Side-chain changes in a nanobody against a bacterial acetyltransferase

A tryptophan set in a loop marks one surface of the [ribosomal protein bS18]-alanine N-acetyltransferase from Erysipelotrichaceae, the target here. The binder is a nanobody, with three variable loops (CDR1, CDR2 and CDR3) on a supporting framework. All structures and binding effects described here are computed predictions, not measurements.

Target sequence: MIRQMIPADLDRICDLETISFKEAWTRDSFEYELSQNPFSHQIVLEEGGLILGYAIFWIMFEQAQLASIAVDPGYRKLGKGWQLLNQAIETAKAEGCELFTLEVRVGNAPARTMYEQRGFTPIHLSKNYYSDGEDALVMGLGI

Starting nanobody: QVQLVESGGGLVQPGRSLRLSCAASGYLRDYPYVAWYRQAPGKQRELVASILGFFYINYADSVKGRFTISRDNGKNTVYLQMNSLKPEDTAVYYCNVGLNSYWGQGTQVTVSS

Residues are numbered sequentially along each chain, with no antibody numbering scheme. Each trial alters the working design, meaning the best so far. The starting nanobody has no reliably predicted position on the target, so its contacts cannot be assigned.

What happens when F54->W enlarges an aromatic side chain in the binder's CDR2? Predicted binding is about the same, and the change is not kept. The larger ring system leaves the nanobody's placement uncertain.

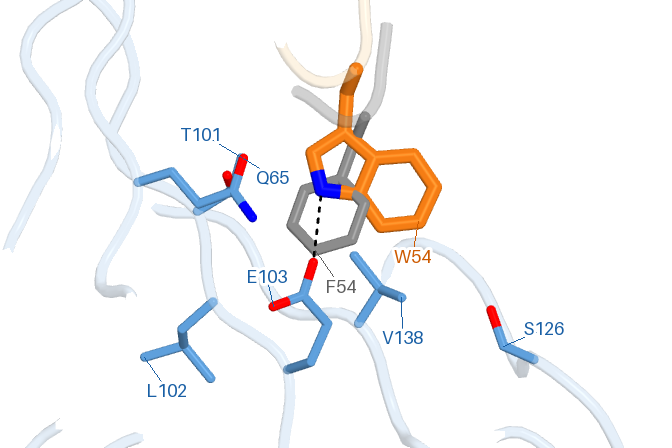
F54->W is shown with target Q65, T101, E103 and V138, with the old side chain gray, the new one orange and the target's residues blue. Throughout, dashed lines are the polar contacts of just the one model drawn; the text goes by what most predictions agree on, which may be fewer bonds.

How does the design fare with G53->T, which gives the neighboring CDR2 glycine a branched side chain? It ranks lower, so glycine stays. Threonine may restrict a backbone shape that glycine allows, though there is no dependable complex to check this against.

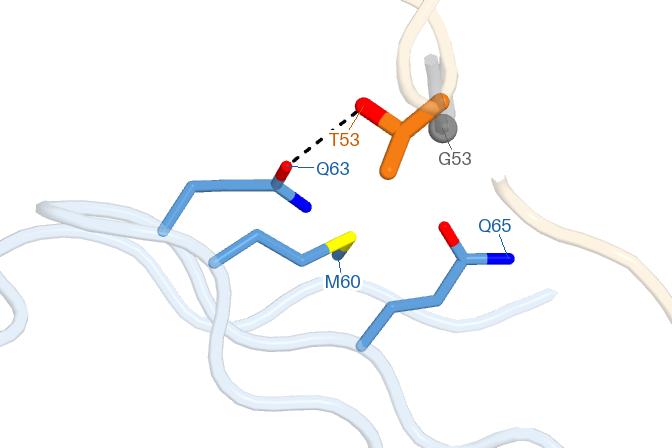
G53->T is shown with target M60, Q63 and Q65.

What does Y56->S do by replacing a CDR2 tyrosine with a small polar residue? The rank hardly moves, and tyrosine is retained. With neither version placed reliably, this says little about what the ring could do in a settled interface.

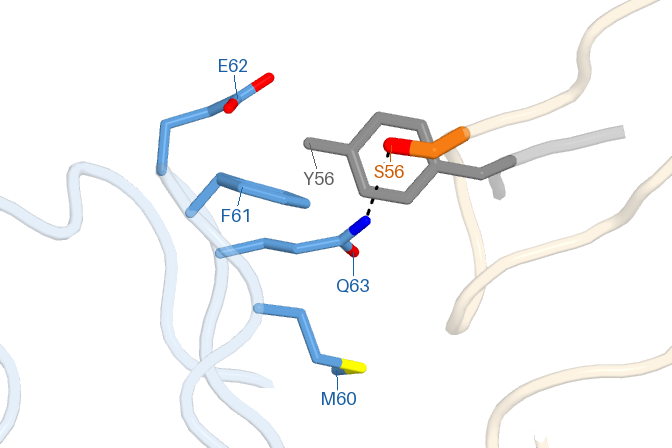
Y56->S appears beside target M60, F61, E62 and Q63.

What follows from F54->Y, which adds a hydroxyl to the CDR2 phenylalanine? Predicted binding is essentially unchanged, and phenylalanine stays. Like tryptophan, tyrosine does not settle how the two proteins meet.

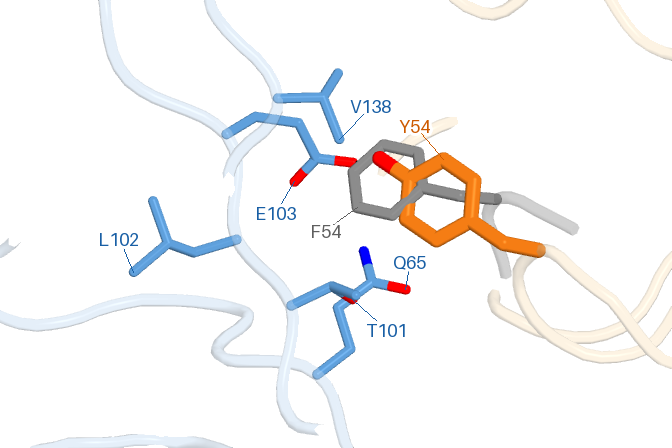
F54->Y is drawn with target Q65, T101, E103 and V138.

How does L52->F, an aromatic ring in place of a CDR2 leucine, affect the design? It is predicted to impair binding and is dropped. The extra bulk may fit poorly, but no trustworthy contacts are available to explain the result.

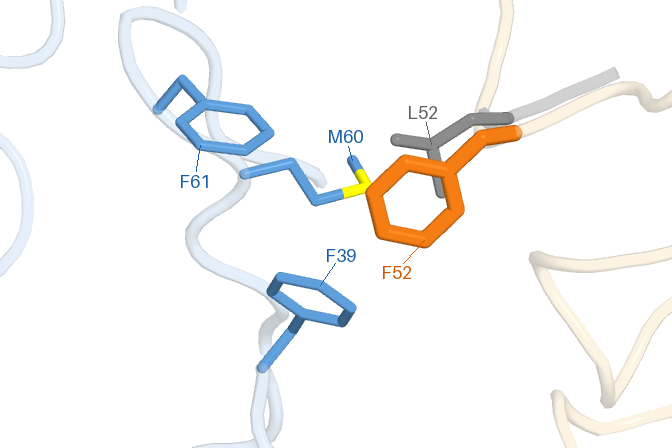
L52->F is shown with target F39, M60 and F61.

In CDR1, what comes of Y27->I, which trades an aromatic side chain for a branched aliphatic one? The variant ranks about level with the working design and is not adopted. Its position on the target remains unresolved.

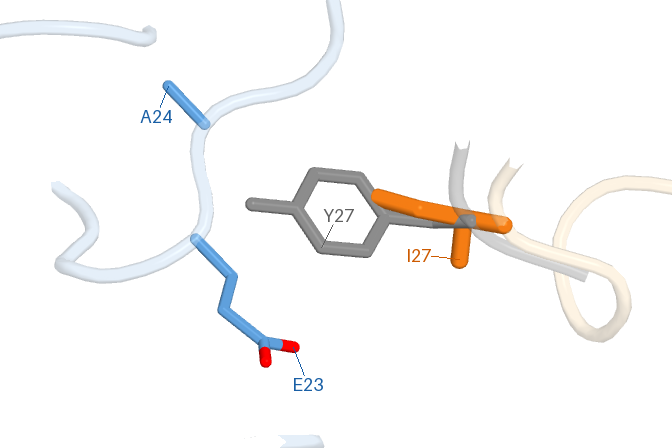
Y27->I appears with target E23 and A24.

What about Y27->L, whose side chain branches farther from the backbone? Predicted binding again holds steady, and tyrosine stays. The placement is still uncertain, so nothing here distinguishes the two aliphatic shapes.

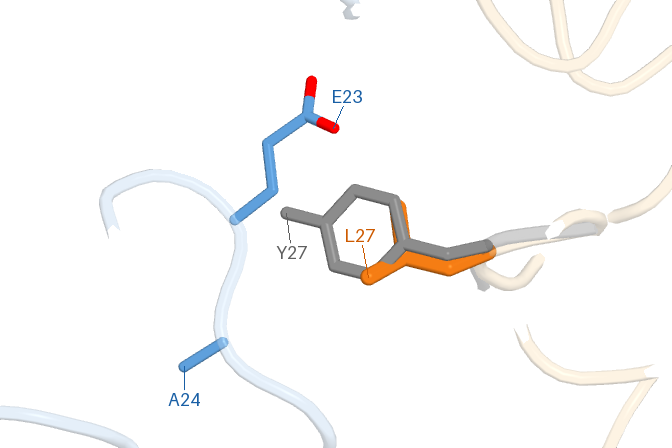
Y27->L appears with target E23 and A24.

What happens when L99->H puts a polar ring in place of a CDR3 leucine? The change is predicted to improve binding and enters the working design. The nanobody now has a credible placement, with its H99 against target F39. Contact between the two rings may help, although without a reliable earlier structure the reason is tentative.

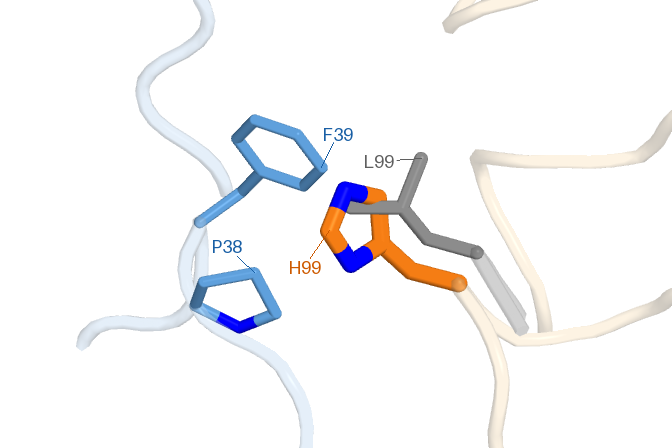
L99->H is shown with target P38 and F39.

Binder D30, in CDR1, lies against target W25, the loop tryptophan, and hydrogen-bonds to it. What does D30->H do? It is predicted to boost binding and is carried forward. Histidine makes the same kinds of contact with W25, so these alone do not explain the gain. Its ring may suit the tryptophan better, or removing a negative charge may help near the target's acidic E23 and D28.

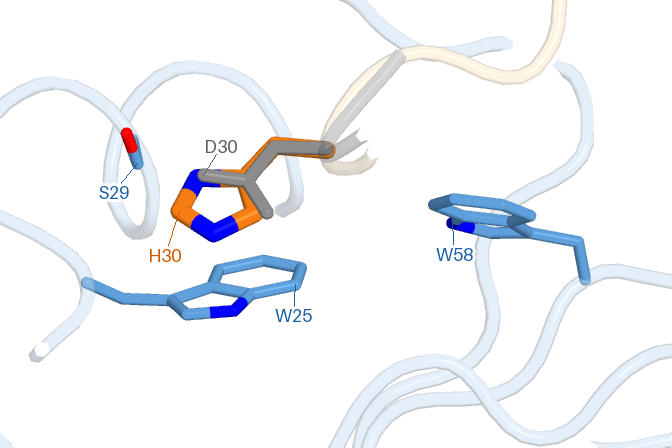
D30->H is drawn with target W25, S29 and W58.

Binder L52 rests against target F39, M60 and F61, while binder H99 meets target P38 and F39. How do L52->V and H99->L fare together? The pair ranks lower and is discarded. Both new residues keep the same partners, and binder P32 gains contact with target F39. However, binder Y56 leaves target M60, and the backbone of binder Q1 loses its hydrogen bond to target D28. Valine may fill the hydrophobic patch less well, and undoing the histidine may also cost something, but the effects cannot be separated.

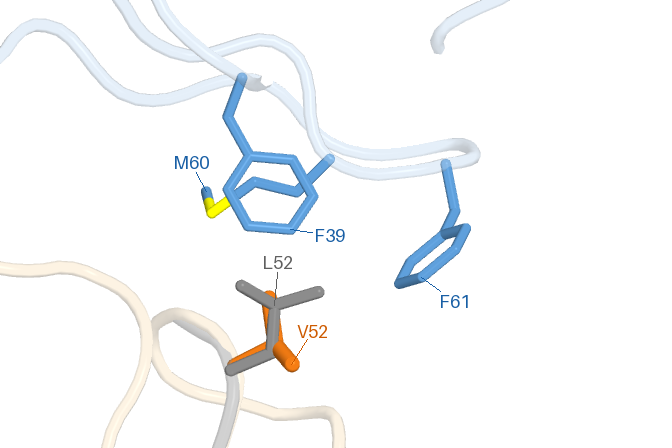
L52->V is shown with target F39, M60 and F61.

Binder P32, in CDR1, touches target W58 on a strand. What is the effect of P32->N? The design ranks higher, and asparagine is kept. It still meets W58, reaches target M60 and hydrogen-bonds to target N37. Hydrogen bonds also appear from binder H30 to the backbone of target E23, from binder Y31 to target S29, and from binder Y56 to the backbone of target M60. The amide offers polar bonding that proline cannot, and releasing proline's constraint may let the nanobody seat better.

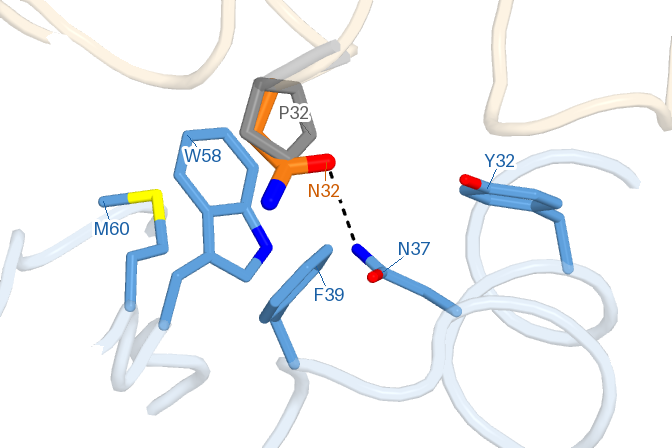
P32->N is drawn among target Y32, N37, F39, W58 and M60.

Binder F55, in CDR2, lies against target Q63 and L99, and binder Y102, in CDR3, only grazes target D28 and Y32. What results from F55->P with Y102->K? Together they are predicted to diminish binding, and neither is kept. Proline retains Q63 but loses target L99, and lysine finds no lasting partner. The backbone of binder H99 gains a hydrogen bond to target Y32, but binder Y31 loses its bond to target S29, and binder F54 parts from target Q65 and T101. Proline may distort CDR2, though either change could be responsible.

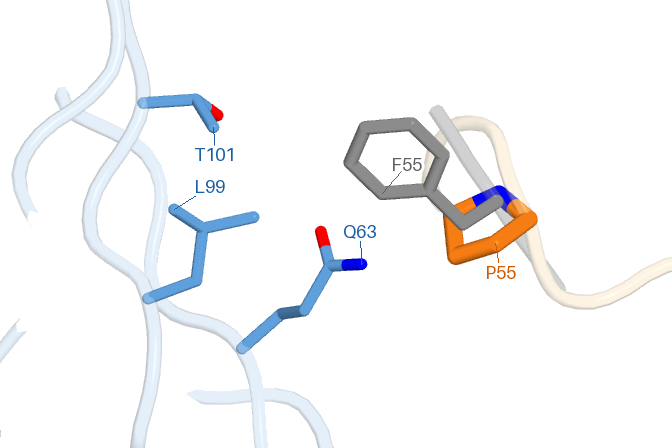
F55->P appears with target Q63, L99 and T101.

Binder H30 sits against target W25 and hydrogen-bonds to both W25 and the E23 backbone, while binder L52 covers target F39, M60 and F61. What do H30->I and L52->F do in combination? They are predicted to impair binding, so the working design stands. Isoleucine touches target W25 and S29 without the hydrogen bonds, and phenylalanine keeps leucine's partners. Binder Y102 gains contact with target Y32, while binder Y31 loses its bond to S29 and binder H99 leaves target P38. The missing hydrogen bonds are a plausible cause, but L52->F also ranks lower on its own in the starting nanobody.

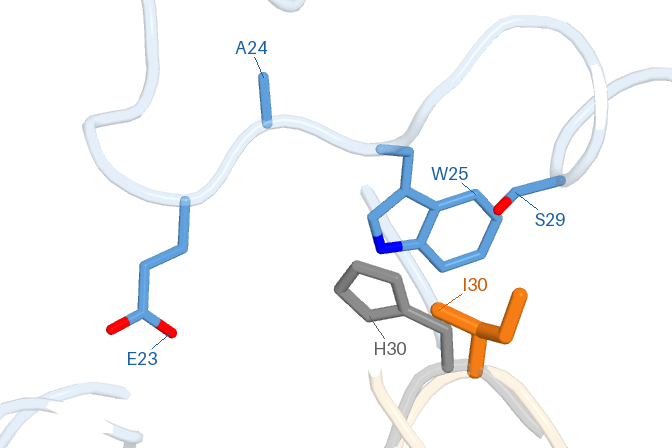
H30->I is shown with target E23, A24, W25 and S29.

Binder Y102 makes only glancing contact with D28 and Y32 on a target helix. How does Y102->S fare alone? It ranks lower and is set aside. Serine has no stable contact with the target. Elsewhere, binder Y31 loses its bond to target S29, and binder H99 and S101 lose contact with target P38 and Y32, respectively. The tyrosine may therefore help hold nearby residues in position despite touching little itself.

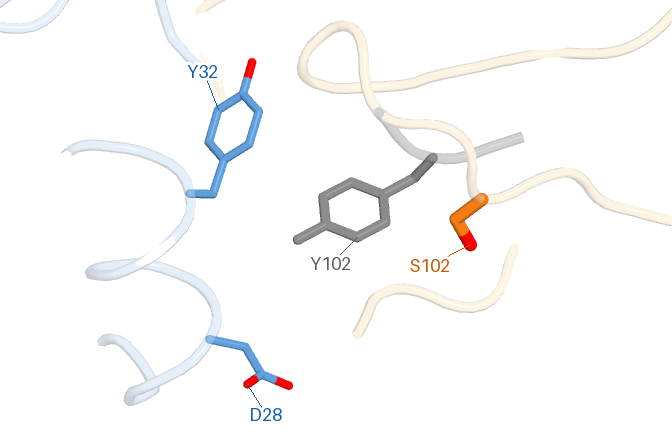
Y102->S is drawn with target D28 and Y32.

Binder Y27 now lies against E23 and S131 in the target's loops. What does Y27->N bring? The change is predicted to diminish binding, and tyrosine remains. Asparagine hydrogen-bonds to S131, but the ring's packing goes, as do the bonds from binder H30 to the E23 backbone and from binder Y31 to target S29. Nonpolar bulk may matter more here than a new hydrogen bond. That would fit the neutral results for isoleucine and leucine, although those come from a design with no settled placement.

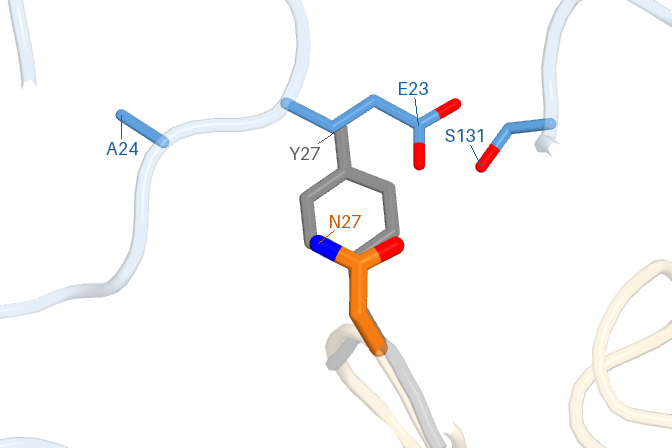
Y27->N appears with target E23, A24 and S131.

Binder F54 spans Q65, T101, E103 and V138 on the target's strands, and binder S101, in CDR3, touches target Y32. What happens with F54->L and S101->G together? The pair is predicted to improve binding, and both join the working design. Leucine keeps only target T101, and glycine just brushes Y32. Binder N100 now lies against target Q36 and hydrogen-bonds to its backbone, while the backbone bond to Y32 passes from binder G98 to H99. Glycine may let CDR3 settle along the helix, or leucine may fit the partly polar strand surface more easily, but neither change is tested alone.

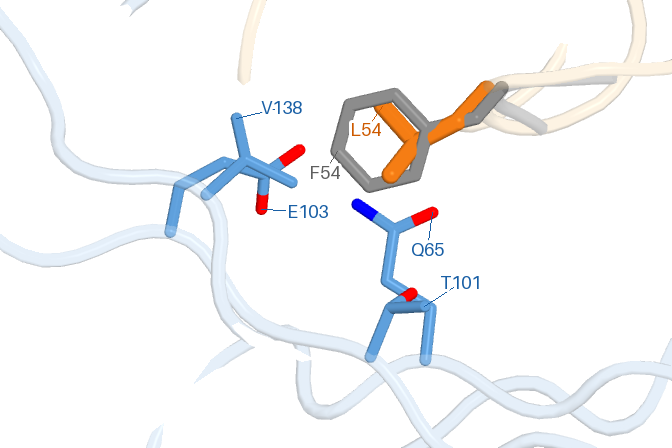
F54->L is shown with target Q65, T101, E103 and V138.

Binder R29, in CDR1, forms a salt bridge with target E23, hydrogen-bonds to its backbone and lies along target Y129 and Y130. Binder Y102 now hydrogen-bonds to target D28. What is the effect of R29->G with Y102->M? The variant ranks far lower and is rejected. Glycine only skims target W58 and Y129, and methionine makes no persistent contact, although binder L54 gains target Q65. Losing arginine's charge and long side chain probably costs much, but the share is unknown, since replacing Y102 with serine is unfavorable by itself.

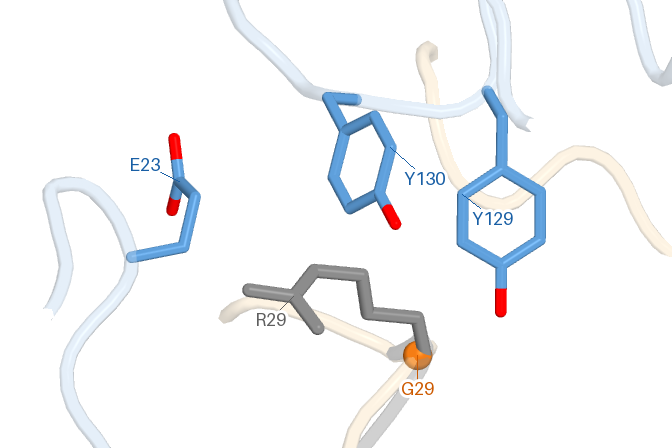
R29->G is drawn with target E23, Y129 and Y130.

The best design overall carries D30->H, P32->N, F54->L, L99->H and S101->G. It ranks far higher than the starting nanobody, and its interface is predicted with confidence.

Its sequence: QVQLVESGGGLVQPGRSLRLSCAASGYLRHYNYVAWYRQAPGKQRELVASILGLFYINYADSVKGRFTISRDNGKNTVYLQMNSLKPEDTAVYYCNVGHNGYWGQGTQVTVSS

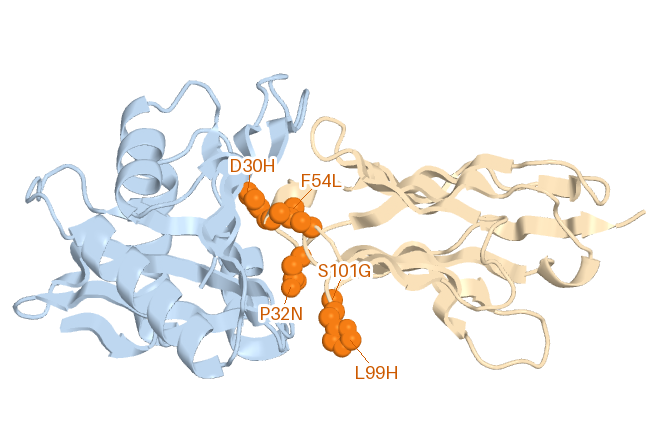
The whole final complex shows the target in pale blue and the binder in pale orange, with side chains that differ from the start as orange spheres.

Against this target, the predictions favor a CDR1 that combines packing with polar bonds. That means a bulky residue at binder position 27, arginine at 29 for target E23, Y129 and Y130, and histidine at 30 for target W25. Binder Y31 bonds to target S29, and asparagine at binder position 32 bonds to target N37 while touching W58 and M60.

In CDR2, the favored residues are leucine at 52 for the target's hydrophobic F39, M60 and F61, and glycine at 53. The binder's aromatic F55 and Y56 cover the surface around target Q63, while leucine suffices at 54, at least alongside glycine at 101. In CDR3, the predictions favor histidine at 99 against target P38 and F39, asparagine at 100 beside target Q36, and tyrosine at 102 near target D28. The binder's framework adds modelled hydrogen bonds that no trial tests directly, from Q1 to target D28, from N73 and G74 to target Y129, and from N76 to target S131.

The predictions argue against threonine at binder position 53, phenylalanine at 52, asparagine at 27 and serine at 102. On the less direct evidence of paired changes, they also discourage valine at 52, proline at 55, isoleucine at 30 and, above all, giving up R29 and Y102 together.